Client: The target is Programmed cell death protein 5 from Paramecium: MDQLDQKQLEQLKQQQAQKEQMEEIKKSILTQILTPEAKQRLANIKLVKPEKAELIEVQLCQWAKQGKITNQLSEDELIKLLEAAEGQKKQETKVTFQRRKLSSDDDDDI

The starting minibinder is: SSESDEEAYERWFFRFFDENPDFFERLKRLYERLRNQDVDGLSDEQREQKEEFLDFFKDFLEFQEKYYDKYLRRKREREEEESQ

Consultant: Every structure and outcome here is a model's prediction, not a laboratory measurement.

Client: The starting design is our template. Its L30, in helix 2, packs on the target's E24 and I25. Is the L30N mutant a poorer binder?

Consultant: No, it is predicted to be about equivalent, so the template stays. N30 keeps I25 but leaves E24, and the binder's R33 loses its salt bridge to E24. New contacts from helix 3 may compensate.

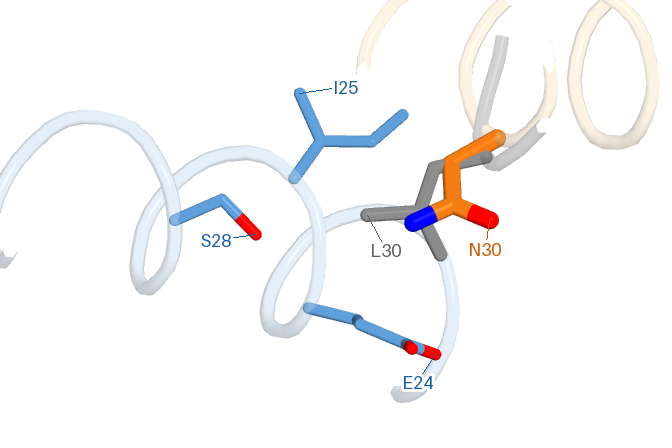
L30N beside the target's E24, I25 and S28, with the old side chain gray, the new one orange and target residues blue. Each close-up shows one of several predicted models, with close polar atoms joined by dashes; only those that persist from model to model count as bonds in the text.

Client: Binder F23 lies against the target's S28 and Q32, while loop residue Q37 touches Q18 and hydrogen-bonds to Q14's backbone. Would you expect F23Y with Q37F to help engagement?

Consultant: Yes, it should help, and this becomes the template. Y23 keeps its packing and adds a hydrogen bond to S28's backbone. F37 spreads over the target's Q14, A17, Q18 and Q21, where glutamine side chains plausibly offer a ring a broad surface. Either mutation could be responsible.

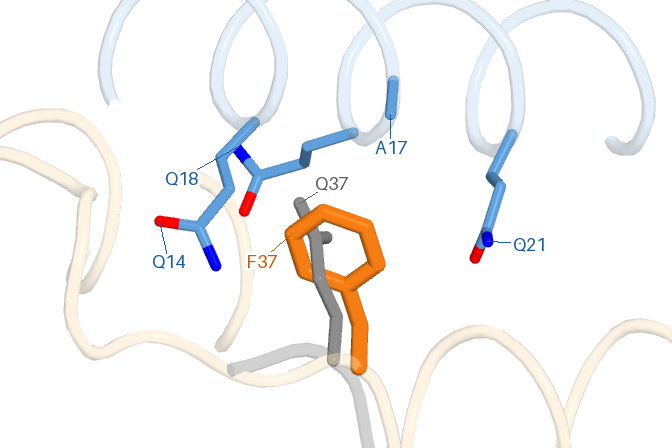
Q37F with the target's Q14, A17, Q18 and Q21.

Client: F37 covers that patch, and K50 in helix 3 grazes the target's Q18. Does F37Y with K50L compromise binding?

Consultant: Yes, severely, in the prediction. Both new residues keep the old contacts, though the binder's R33, L42 and Q46 lose some. The added hydroxyl or the lost charge may matter, but the contacts don't settle it.

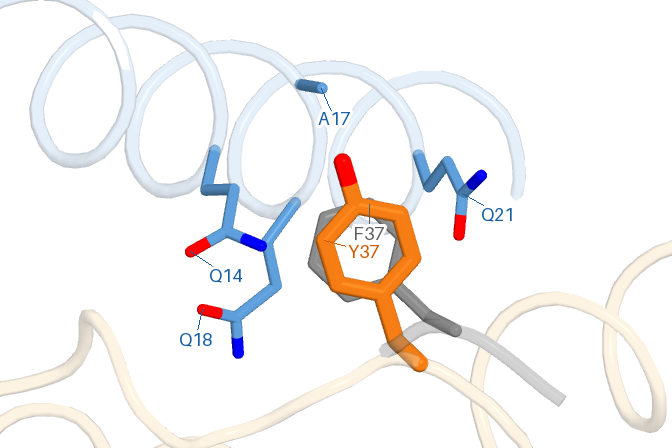
F37Y with the target's Q14, A17, Q18 and Q21.

Client: Binder R33 touches the target's Q21 and pairs with E24, F56 packs on I29, C61, Q62 and K65, and Q64 hydrogen-bonds to Q32. Is the R33Y, F56I, Q64F mutant a poorer binder?

Consultant: Yes, far poorer by prediction, with no reliable placement on the target. Losing two polar links while shrinking a central side chain may be too much at once.

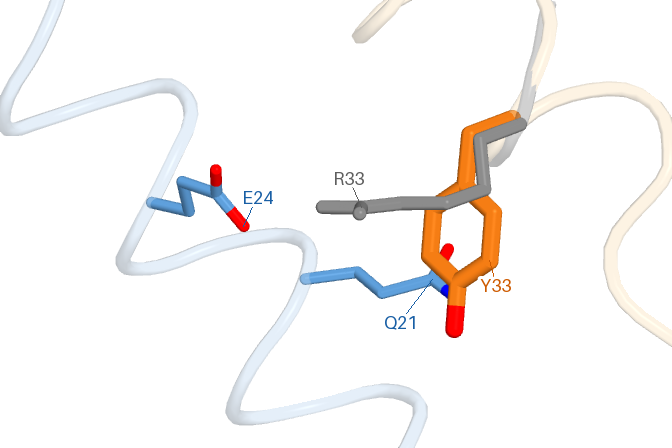
R33Y laid onto the earlier design's pose, with the target's Q21 and E24.

Client: Binder R26 hydrogen-bonds to the target's S28, and R33 and F56 sit as before. Would you expect R26H, R33K and F56L to help?

Consultant: No, they should greatly hinder engagement. H26 only brushes E24 and S28, K33 keeps Q21 without the salt bridge, and L56 misses I29. Shorter side chains seem to cost reach, though none can be blamed alone.

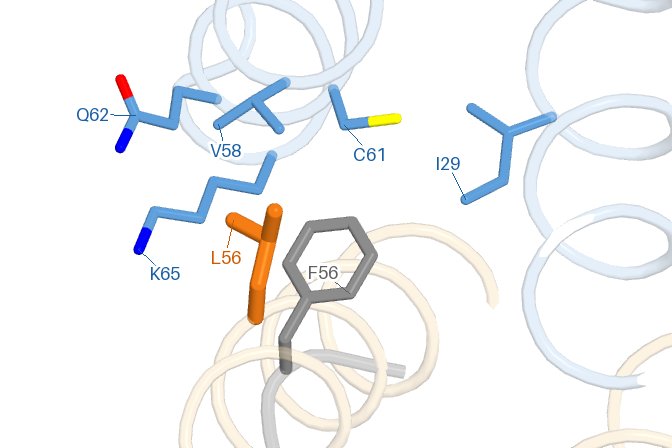
F56L with the target's I29, V58, C61, Q62 and K65.

Client: Q46 in helix 3 packs against and hydrogen-bonds to the target's Q15, and its backbone bonds to Q18. Does Q46L compromise binding?

Consultant: No, it is predicted to match the template, which stays. Leucine retains the packing and the backbone bond, so the hydrogen bond to Q15 looks dispensable.

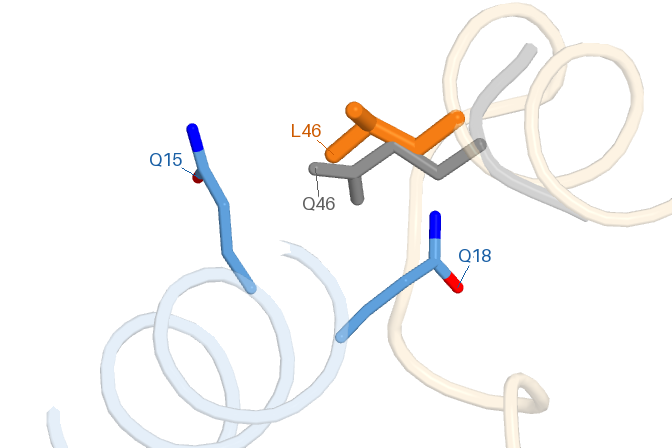
Q46L with the target's Q15 and Q18.

Client: W12 in helix 1 rests on the target's Q32, T70, N71 and Q72. Is the W12F mutant a poorer binder?

Consultant: No, it is a better predicted binder and the new template. F12 keeps those partners and adds I69, while the binder's Y9 reaches K68 and its F63 reaches K65 and Q66. The smaller ring probably lets the binder settle closer to this target loop.

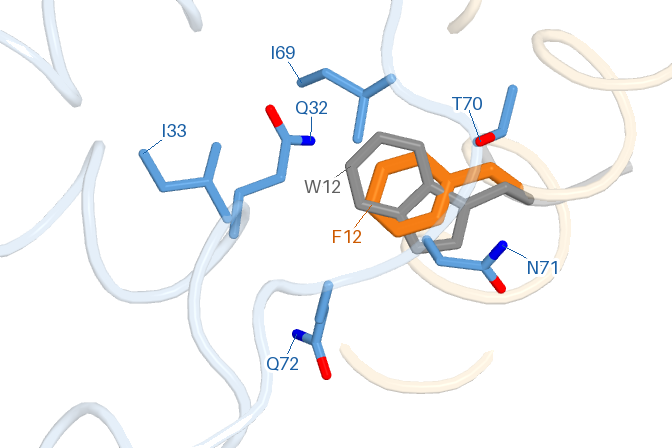
W12F with the target's Q32, I33, I69, T70, N71 and Q72.

Client: Binder R33 still contacts the target's Q21 and E24. L34 packs on M22 and I25, with a backbone bond to Q21. Would you expect R33K with L34S to help?

Consultant: No, predicted engagement seems unaffected, and the template stays. Both residues now hydrogen-bond to Q21, K33 through its backbone. Those bonds and a new salt bridge from binder D59 to target K65 may offset the lost packing and E24 pairing.

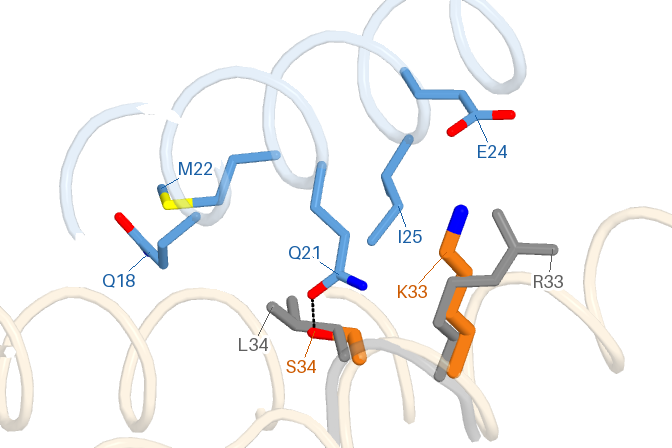
L34S and R33K with the target's Q18, Q21, M22, E24 and I25.

Client: Binder K50 now packs on the target's Q18. Does K50N compromise binding?

Consultant: No, the prediction is about level, so the template is unchanged. N50 hydrogen-bonds to Q18, amide to amide, which suggests that a positive charge isn't required here.

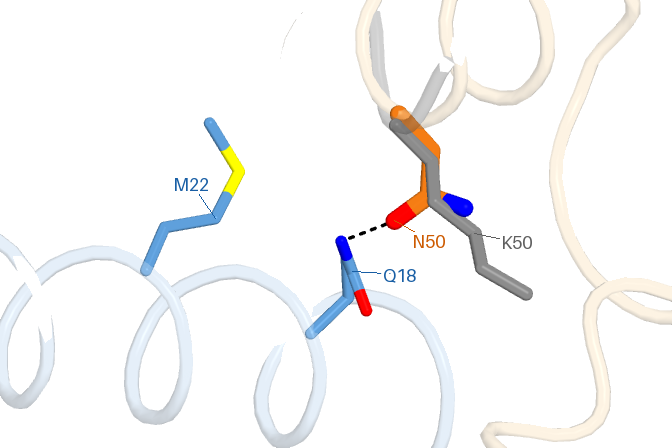
K50N with the target's Q18 and M22.

Client: Binder F13 touches the target's Q32 and I69, L34 meets Q21, M22 and I25, and G41's backbone bonds to Q14. Is the F13W, L34G, G41N mutant a poorer binder?

Consultant: Yes, a much poorer one in the model. W13 loses I69, G34 hardly reaches Q21, and N41 trades the backbone bond for packing on Q11 and Q14. Serine was tolerated at 34, so lost bulk seems an incomplete explanation. Glycine may also loosen helix 2.

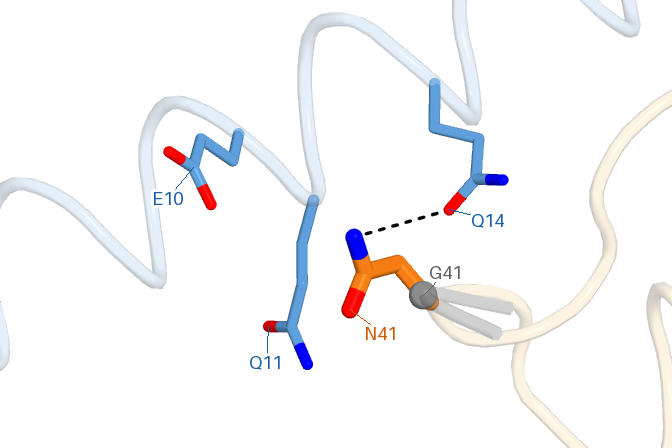
G41N with the target's E10, Q11 and Q14.

Client: Binder F37 covers the target's Q14, A17, Q18 and Q21, and F56 contacts I29, C61 and K65. Would you expect F37N with F56I to help?

Consultant: No, modelled engagement is about the same, and we keep the template. N37 only skims its patch, I56 lies on Q62 and K65, and the binder's R26 regains its bond to S28. Neither ring appears essential here, and the contacts don't explain why so little is lost.

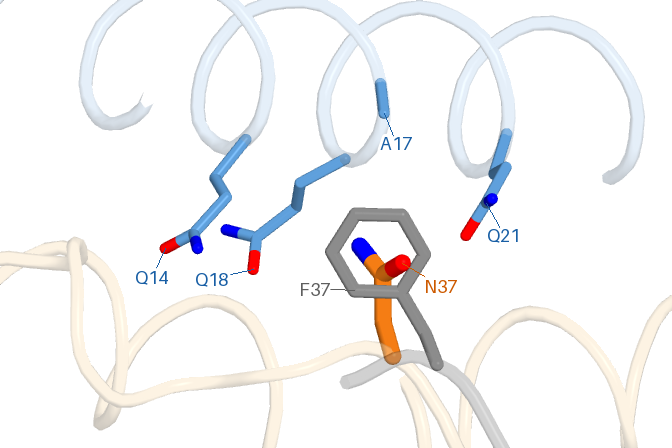
F37N with the target's Q14, A17, Q18 and Q21.

Client: Binder Y23 engages the target's S28 and Q32, R26 pairs with E24, and F57 packs on I25 and I29. Do Y23L, R26H and F57Y compromise binding?

Consultant: Yes, heavily in the prediction, which finds no convincing bound arrangement. Plausible causes are losing Y23's hydroxyl, losing R26's charge, or placing a hydroxyl against two isoleucines.

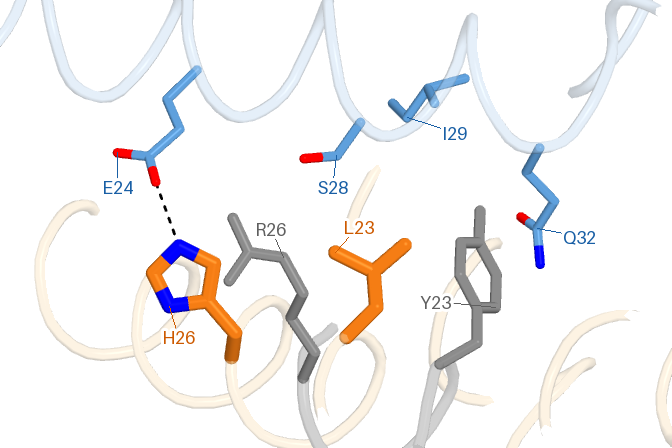
Y23L and R26H with the target's E24, S28, I29 and Q32.

Client: Binder R33 contacts the target's Q21 and E24, loop residue L42 touches Q14 and Q15, and F63 lies along K65, Q66 and G67. Is the R33Y, L42A, F63Q mutant a poorer binder?

Consultant: No, it is predicted to bind better and becomes the template. Y33 keeps Q21, A42 makes no lasting contact, and Q63 hydrogen-bonds to A64's backbone while touching G67. The binder's R26 now holds both E24 and S28. An amide may suit the exposed backbone at this helix end, but the three mutations share the credit.

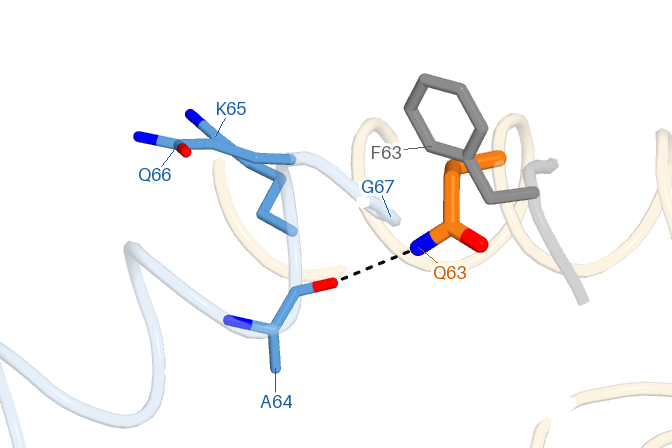
F63Q with the target's A64, K65, Q66 and G67.

Client: Binder V39 packs on the target's Q14, Q15 and Q18, and F53 on M22, I25 and K26. Would you expect V39T with F53M to help?

Consultant: No, engagement looks unchanged in the model, so the template stands. T39 just brushes Q14, while M53 keeps M22 and I25 and swaps K26 for Q21. Flexible, nonpolar methionine seems an adequate substitute for the ring.

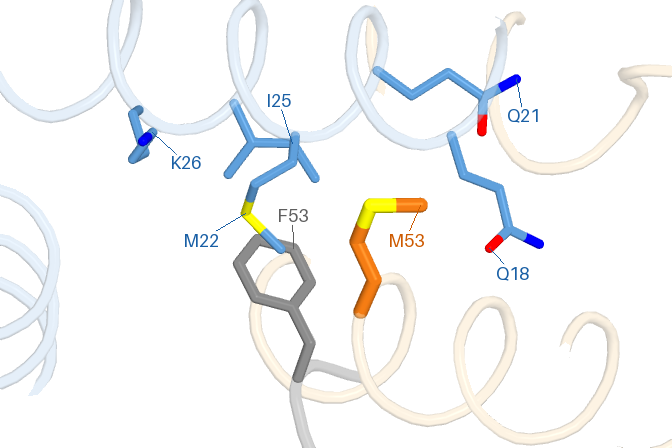
F53M with the target's Q18, Q21, M22, I25 and K26.

Client: Binder F12 and F13 together cover the target's Q32, G67 and I69 through Q72, and D40's backbone bonds to Q11 and Q14. Do F12S, F13Y and D40L compromise binding?

Consultant: Yes, predicted binding falls sharply, and the binder's position becomes uncertain. Serine probably cannot replace F12's broad packing, although the other mutations may contribute.

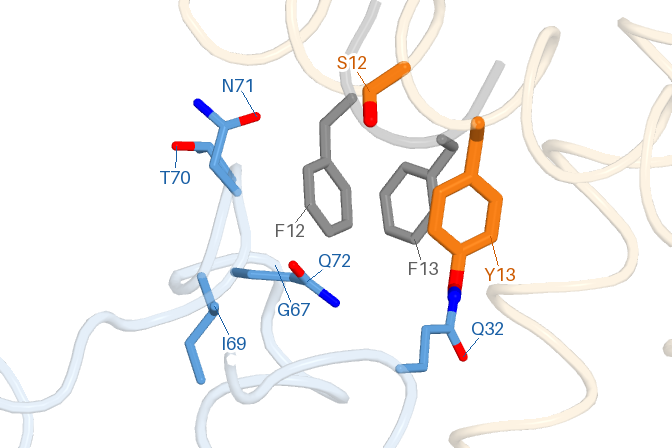
F12S and F13Y with the target's Q32, G67, I69, T70, N71 and Q72.

Client: Binder R26 holds the target's E24 and S28, and K50 packs on Q18 and M22. Is the R26L, K50L mutant a poorer binder?

Consultant: Yes, far poorer as modelled, with no dependable pose. Leucine can make neither R26's salt bridge nor its hydrogen bond. K50L also appeared in an earlier steep decline, so either mutation could be the cause.

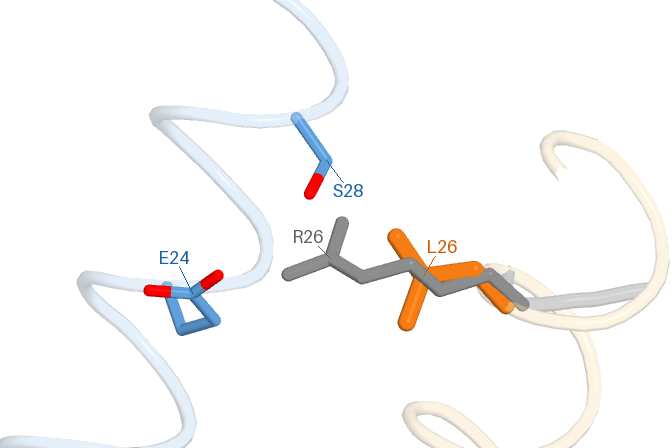
R26L laid onto the earlier design's pose, with the target's E24 and S28.

Client: Binder F37 still spans the target's Q14, A17, Q18 and Q21, and F53 rests on M22, I25 and K26. Would you expect F37L with F53P to help?

Consultant: No, it should hinder engagement greatly. L37 only grazes Q21, and P53 retains just M22. Since asparagine was tolerated at 37, proline distorting helix 3 is the likelier cause.

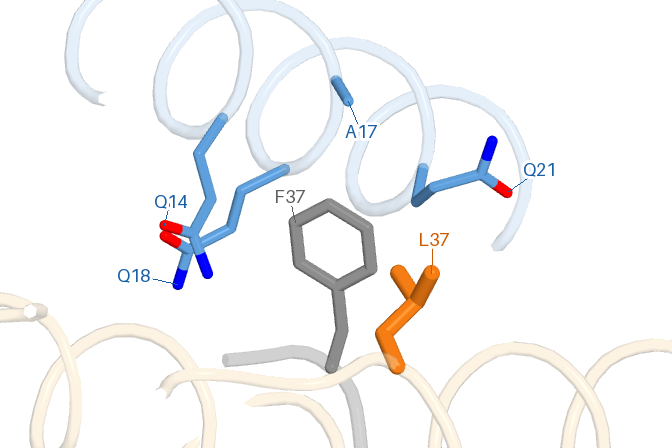
F37L with the target's Q14, A17, Q18 and Q21.

Client: Which design is best overall?

Consultant: The template carrying W12F, F23Y, R33Y, Q37F, L42A and F63Q, which has a confidently modelled interface and is predicted to bind far better than the start: SSESDEEAYERFFFRFFDENPDYFERLKRLYEYLRNFDVDGASDEQREQKEEFLDFFKDFLEQQEKYYDKYLRRKREREEEESQ

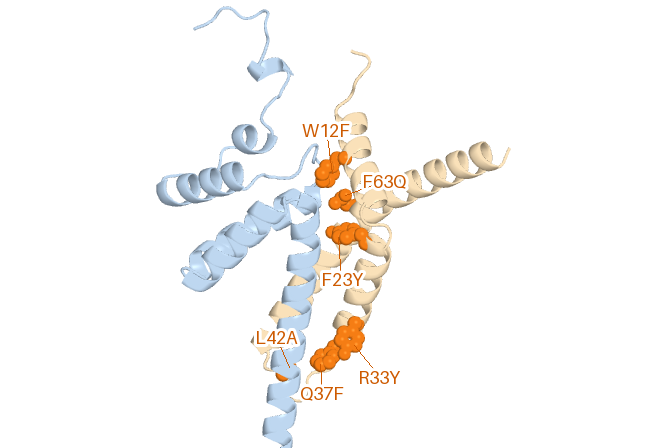
The final complex, with the target pale blue, the binder pale orange and side chains differing from the start as orange spheres.

Client: What does this target want from a binder?

Consultant: The predictions favor nonpolar packing on the target's M22, I25 and I29, supplied by binder L34, F53, F56, F57 and F60, with some latitude at 34, 53 and 56. Against the target's G67 to Q72 loop they favor rings at binder positions 9, 12 and 13, with phenylalanine over tryptophan at 12, the only gain traced to a single mutation.

Around that packing, they favor binder Y23 and R26 facing the target's E24 and S28, Q64 facing Q32, and Q63 bonding to A64's backbone. F37 fits the glutamine-rich patch without being essential, and positions 30, 33 and 46 accept alternatives.

They argue against replacing R26, leucine at 50, a tiny side chain at 12, and glycine or proline within the helices, though each warning comes from mutants carrying several mutations.